The target is a DUF559 domain-containing protein from Parviterribacteraceae bacterium J379.

Target sequence: MPAGAGIARLRQYTRRYAHLPMGRTKSDAEALGLAVLDGVGIRIPSVNIKVAGEEADYVWHDARWIVEIDSRRWHHPAEDARKTAVWEHAGWTVRRVLSDDVYDRPHRLLAAIPPHLHQ

Starting nanobody, numbered sequentially along the chain: QVQLQESGGGLVQAGGSLRLSCTTSGLTSSIREISWFRQAPGEEREFVGAINLRKGATDYADSVKGRFTISRDNAKNTFYLQMNSLKTEDTAVYYCAALAYPGGGSGAFITYWGQGTQVTVSS

Predicted starting complex, target first:
């Protein structure tokens, strides 16, 4: 690649989304998911924070709502079920979205966010 | 240039039906979905439903499932939102949007919006 071409592409992406908490994300799908939410005007969640002692990917605290971005290859069904039970017992709504769907079917993420978010 | 224009909004009684249209031009292969959103005063924009342009699959927000249906007419470059069994809670400005991943979907996402059409559901 020409000198600066790869850096320019990375800087365009970084500058375009500098207002988003991309540094909090732990996967490309999580980062892309924030870009999707921003692009449709949905209030950006807290990213990778603990809720009831378990770390959640996207958290809307005022709506008591969690969205998890799951990889099929890195998925642990029993551990995922345990974390979901912890959060639901604490009164949270939990939705799970496959990371592939963030890339291919962004509406799956949009259908999983809390309804009627308030400013 | 991607452009979208909504039409068909208006006043309707609760329990009634209304069909919105989203007329499009300039859609490119990077457009993955046409989606409907709505926004009531003082609230954030809410996802209503979407149609995937490649496979035609649809999905809907829980609040409208079974009542709203998205369809397309390729000859007219138009997408429809058929709204049945309307409730006063459905009152909002309705927007159609084209959701795109220019450059292959890695890190870039662009939404093209229409201007919106008002739907008012009276009891």
């Amino acid at each position: 690649m020409p000198a600066g071409a790869g850096i320019a592409r990375l800087r365009q992406y970084t500058r375009r989304y500098a207002h988003l908490p991309m540094g909090r994300t732990k996967s490309d799908a999580e980062a892309l998911g924030l870009a999707v939410l921003d692009g449709v005007g949905i209030r950006i969640p807290s990213v990778n924070i603990k809720v009831a002692g378990e770390e959640a990917d996207y958290v809307w605290h005022d709506a008591r709502w969690i969205v998890e971005i799951d990889s099929r290859r890195w998925h642990h069904p029993a551990e995922d079920a345990r974390k979901t039970a912890v959060w639901e017992h604490a009164g949270w709504t939990v939705r799970r979205v496959l990371s592939d769907d963030v890339y291919d079917r962004p509406h799956r993420l949009l259908a999983a966010i809390p309804p009627h978010l308030h400013q | 240039q991607v452009q979208l224009q909504e039409s068909g909004g208006g006043l309707v009684q609760a329990g009634g039906s209304l069909r919105l249209s989203c007329t499009t031009s300039g859609l490119t292969s990077s457009i993955r979905e046409i989606s409907w959103f709505r926004q009531a005063p003082g609230e954030e924009r809410e996802f209503v439903g979407a149609i995937n342009l490649r496979k035609g699959a649809t999905d809907y927000a829980d609040s409208v499932k079974g009542r709203f249906t998205i369809s397309r007419d390729n000859a007219k470059n138009t997408f429809y939102l058929q709204m049945n069994s309307l409730k006063t809670e459905d009152t909002a400005v309705y927007y159609c949007a084209a959701l795109a991943y220019p450059g292959g979907g890695s890190g870039a996402f662009i939404t093209y919006w229409g201007q919106g059409t008002q739907v008012t559901v009276s009891s």

All structures and binding outcomes described here were computed by a prediction model, not measured.

## Candidate 1

Y101W, A108G and F109L altered the binder's CDR3. Y101 had packed against target L32, V36 and Y103, and A108 had grazed target R16 and Y17. F109 had covered target A35, V36, G39, V40 and P106.

The candidate ranked far lower than the starting design and had no reliable pose. Reshaping both aromatic residues may have spoiled their fit on this largely nonpolar surface.

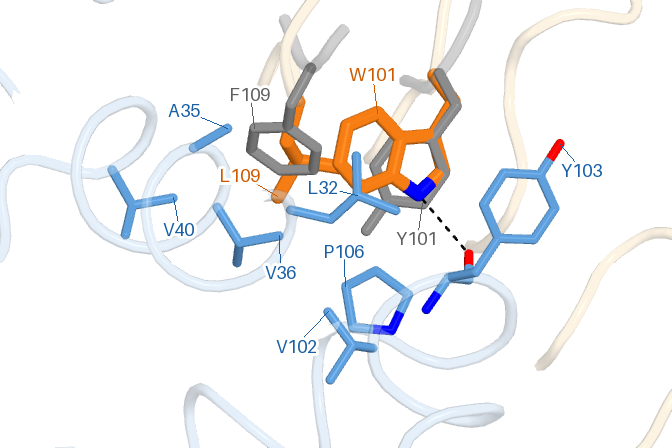
F109L and Y101W near target L32, V36 and Y103, with old side chains gray, new ones orange and target residues blue. In every panel, a dashed line is a polar contact in that particular model; the description keeps to bonds found in a majority of the models.

## Candidate 2

The starting design next received A50L, G107Q and F109W. A50 had rested against target H107, G107 had brushed target Y13 and L32, and F109 had lain on the helix carrying target V36.

Predicted affinity decreased sharply, and the model could not place the binder with confidence. Every mutation added bulk, so crowding was plausible.

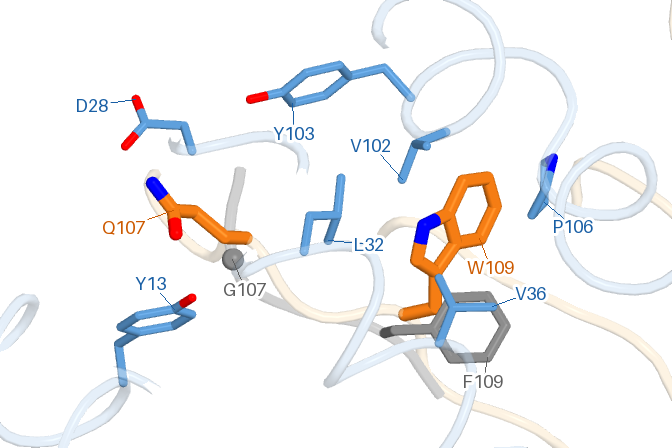
F109W and G107Q, overlaid on the earlier pose, near target Y13, L32 and V36.

## Candidate 3

N52P and D59G in CDR2 were combined with G107D and I110M in CDR3. N52 had skimmed target D104 and R105, D59 had packed against target H107, and G107 had grazed target Y13 and L32. I110 had no steady partner.

This candidate ranked far higher and became the current lead. D107 packed against and hydrogen-bonded to target Y13, P52 and G59 lightly touched target H107, and M110 stayed free. Binder K55 no longer sat near the like charge of target R105. The added bond and reduced repulsion may both have helped, but no mutation was isolated.

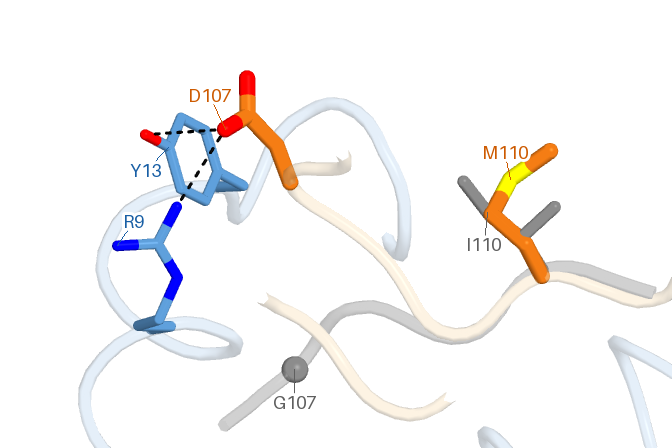
G107D and I110M near target R9 and Y13, with the old binder overlaid on the new pose.

## Candidate 4

P52I, T58V and A108F were made in the current lead. P52 had just reached target H107, T58 had no lasting contact, and A108 had packed against target R16.

By the model, this binder was much less likely to bind. No dependable pose emerged, so contacts could not explain the decline.

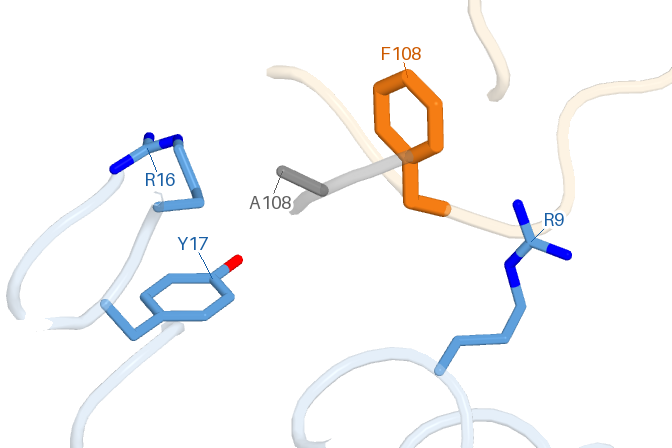
A108F, overlaid on the earlier pose, near target R9, R16 and Y17.

## Candidate 5

Y101N alone replaced a ring that had packed against target L32, V36, Y103 and P106 and hydrogen-bonded to the backbone of target V102.

The ranking was essentially unchanged, and the current lead kept Y101. N101 packed against target Y103 and bonded to its backbone, while binder P102 took up contact with target L32. These substitute contacts apparently made the ring dispensable.

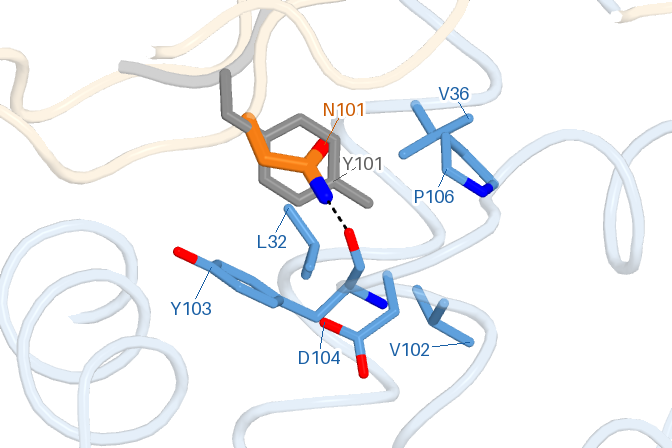
Y101N near target L32, V36, V102 and Y103.

## Candidate 6

R32I, K55D and D107V touched all three CDRs. R32 had hydrogen-bonded to the backbone of target Y103, K55 had no steady partner, and D107 had bonded to target Y13.

The combination was predicted to improve binding greatly and became the current lead. I32 packed against target P106, and D55 formed a salt bridge with target R105. V107 made no stable contact, so the aspartate's bond had evidently not been essential. Nonpolar packing on the proline and an acid facing the arginine probably contributed, in unknown shares.

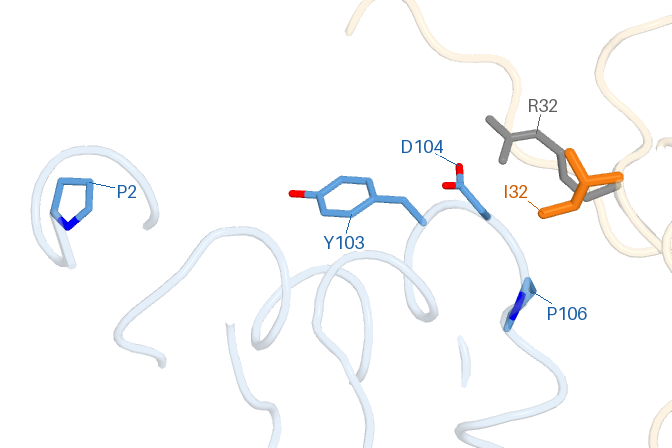
R32I near target Y103, D104 and P106.

## Candidate 7

I32K, P52L and D55E changed residues that had met target P106, H107 and R105, respectively.

The result was far inferior by the score, with no trustworthy pose. Lysine may have suited the nonpolar proline poorly, or the longer side chains at binder positions 52 and 55 may not have fitted.

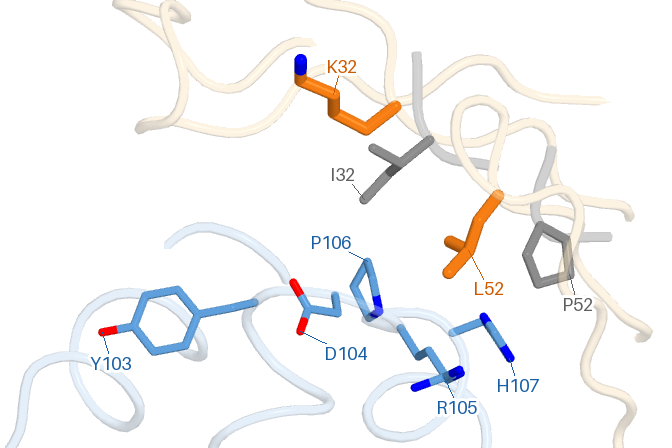
P52L and I32K near target R105, P106 and H107.

## Candidate 8

D55R came with S106W and M110W. D55 had paired with target R105, while S106 and M110 had only brushed target Y13 and R16, respectively.

Predicted affinity fell steeply. W106 packed against target R9 and W110 against target R16, but R55 scarcely reached target R105, and binder E44 lost a backbone hydrogen bond to target H116. The added packing probably could not offset exchanging a salt bridge for like charges.

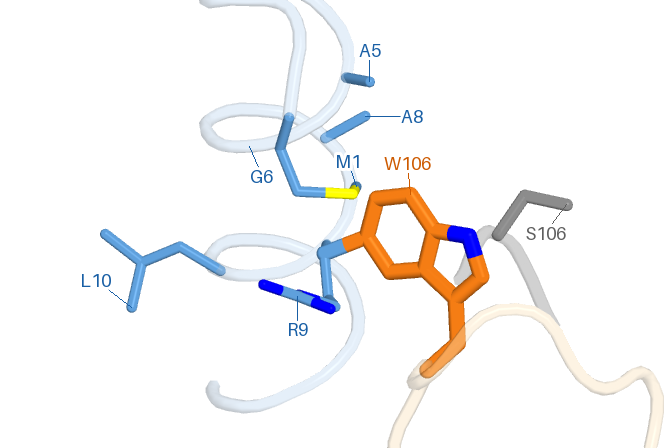
S106W near target A5, R9 and L10, with the old binder overlaid on the new pose.

## Candidate 9

The mutations were D55Y, Y101F and F109L. D55 had held the salt bridge to target R105, Y101 had lain against target L32 and Y103, and F109 had covered target A35 and V36.

This candidate ranked far below the current lead and could not be positioned reliably. Since binder position 101 had tolerated asparagine, suspicion fell more on the lost charge or the lost F109 ring.

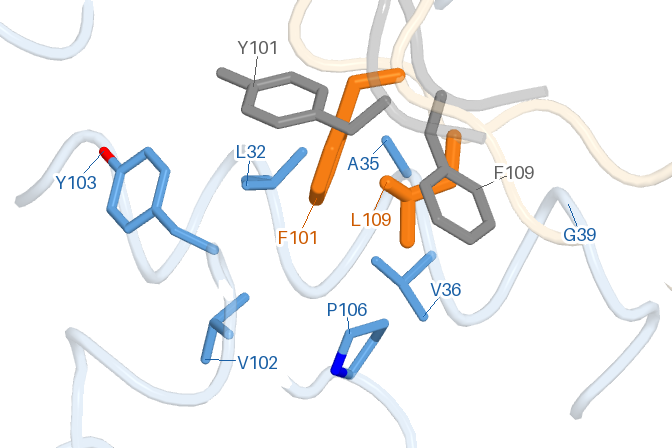
F109L and Y101F, overlaid on the earlier pose, near target L32, A35, V36 and Y103.

## Candidate 10

E33S, G59L, L99S and G105D were introduced together. E33 had packed along target R105, P106 and H107, hydrogen-bonding to the histidine's side chain and backbone. G59 had grazed target H107, L99 had skimmed target V40, P106 and L110, and G105 had no steady contact.

The set was predicted to impair binding severely, and the pose was uncertain. Serine was probably too short to preserve the glutamate's bonds, though the other mutations may also have mattered.

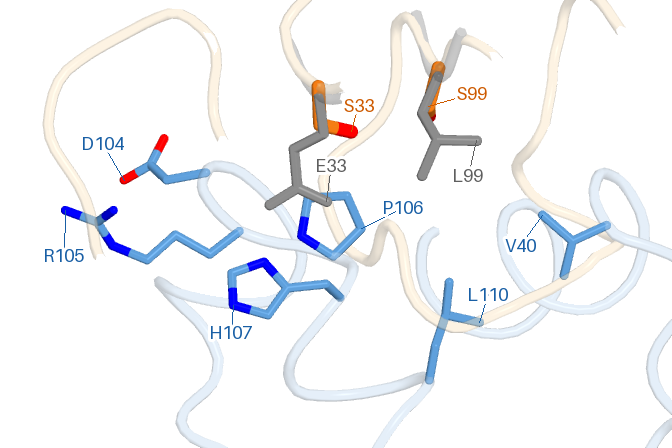
E33S and L99S, overlaid on the earlier pose, near target V40, P106 and H107.

## Candidate 11

E33V and D55R accompanied A108P and T111N. The two acids had engaged target H107 and R105, A108 had packed against target R16 and Y17, and T111 had bonded to the backbone of target G39.

Binding became far less likely by the model, which found no convincing pose. Removing both acids facing the R105–H107 segment of the target was a plausible cause. Proline could also have distorted CDR3.

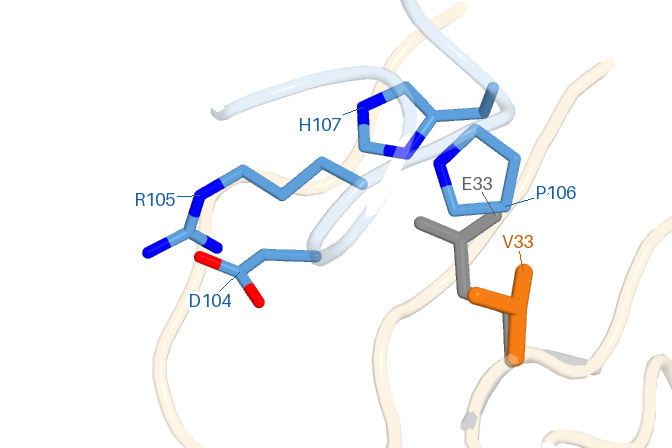
E33V, overlaid on the earlier pose, near target R105, P106 and H107.

## Candidate 12

A108Y alone enlarged a side chain that had rested against target R16 and Y17.

Predicted affinity stayed about level, and A108 was retained. Y108 met the same target residues, suggesting room for a ring but little reward. Bulk here was therefore a less likely explanation for candidate 4.

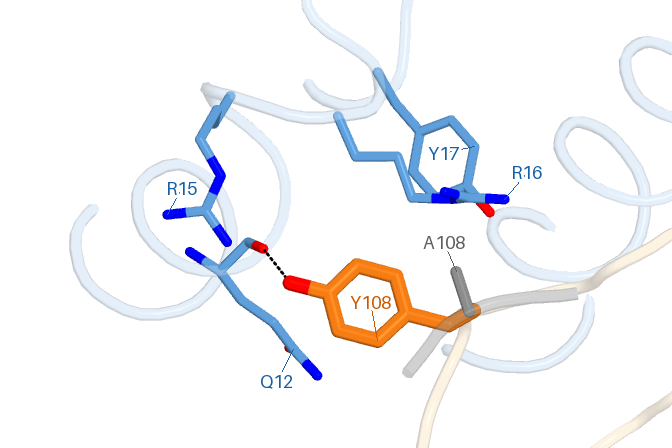
A108Y near target R16 and Y17.

## Candidate 13

E33K was joined by L99I and V107S. E33 had hydrogen-bonded to target H107, L99 had lightly touched target V40, P106 and L110, and V107 had no regular partner.

The candidate proved far inferior by the score and lacked a credible pose. Lysine could not accept the glutamate's hydrogen bonds and would have brought positive charge near target R105, a likely but unisolated cause.

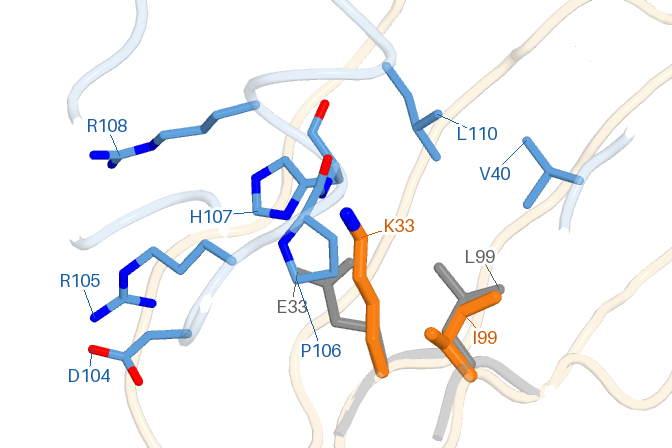
E33K and L99I, overlaid on the earlier pose, near target R105, H107 and L110.

## Candidate 14

T58D, F109L and M110L were applied to the current lead. T58 and M110 had grazed target H107 and R16, respectively. F109 had packed against target A35 and V36, with a backbone hydrogen bond to target R16.

This candidate ranked much lower, and its pose shifted. L109 kept target V36 but lost A35, and its backbone bonded to target Y17 instead. D58 and L110 made no steady contacts, and the salt bridge from binder D55 disappeared. The smaller leucine may have let the binder slip.

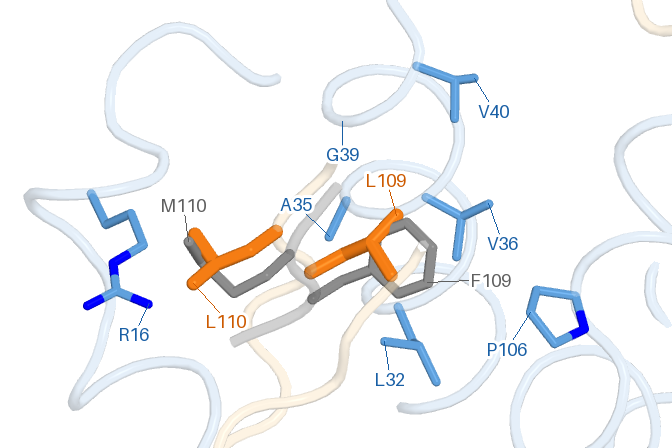
F109L and M110L near target R16, A35 and V36.

## Candidate 15

P52N restored the starting residue in place of a proline that had packed against target H107.

Predicted affinity increased, and this candidate became the current lead. N52 hydrogen-bonded to the backbone of target D104, which proline could not do. In CDR3, Y101 regained target V36, V107 reached target R16, and the backbone of A108 bonded to target Y17, although F109 lost its bond to target R16. The new CDR2 bond probably helped, and the result suggested that candidate 3 owed its gain to mutations other than N52P.

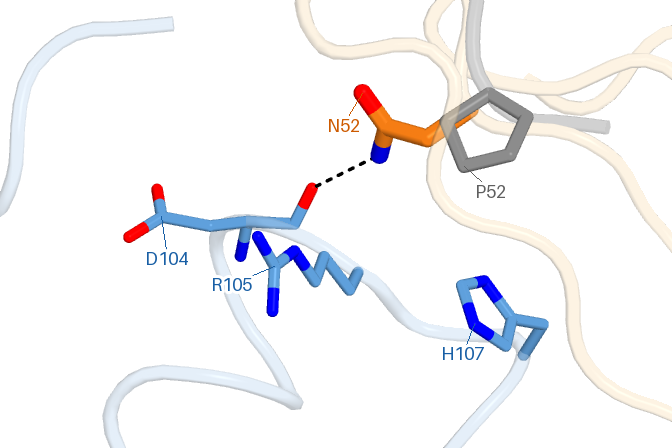
P52N near target D104, R105 and H107.

## What the predictions favor

Candidate 15 was the best design overall and ranked far higher than the start, with a confidently modelled interface. It carried R32I, K55D, D59G, G107V and I110M.

Final sequence: QVQLQESGGGLVQAGGSLRLSCTTSGLTSSIIEISWFRQAPGEEREFVGAINLRDGATGYADSVKGRFTISRDNAKNTFYLQMNSLKTEDTAVYYCAALAYPGGGSVAFMTYWGQGTQVTVSS

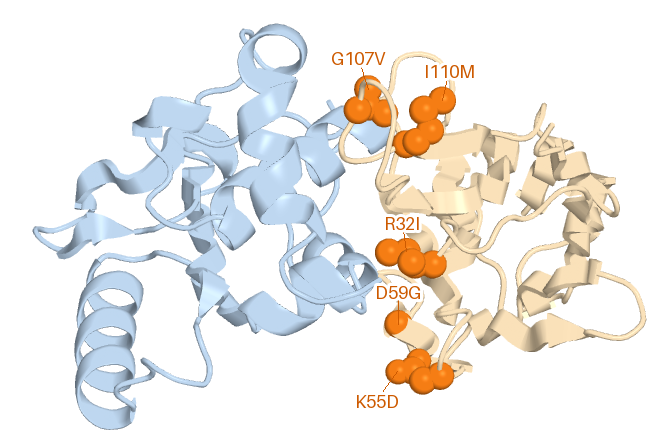
The final complex, with the target pale blue, the binder pale orange and side chains that differ from the start as orange spheres.

Around target D104 to H107, the predictions favored nonpolar I32 against P106, acidic E33 bonding to H107, acidic D55 pairing with R105, and the small amide of N52 reaching the D104 backbone. Of these binder residues, only N52 was tested alone.

On the target helix bearing A35, V36, G39 and V40, they favored phenylalanine at binder position 109, with T111 bonding to the G39 backbone. Binder framework residues F37 and W113 also covered target V40, and F47 packed against target H107, L110 and A111. Binder position 101 accepted tyrosine or asparagine, and position 108 alanine or tyrosine, with no clear gain from either exchange.

The changes to avoid, always seen alongside other mutations, were replacing binder E33, D55 or F109, putting positive charge at 32, 33 or 55, and placing leucine or isoleucine at 52. Extra bulk in CDR3 brought no predicted benefit, even where it added contacts.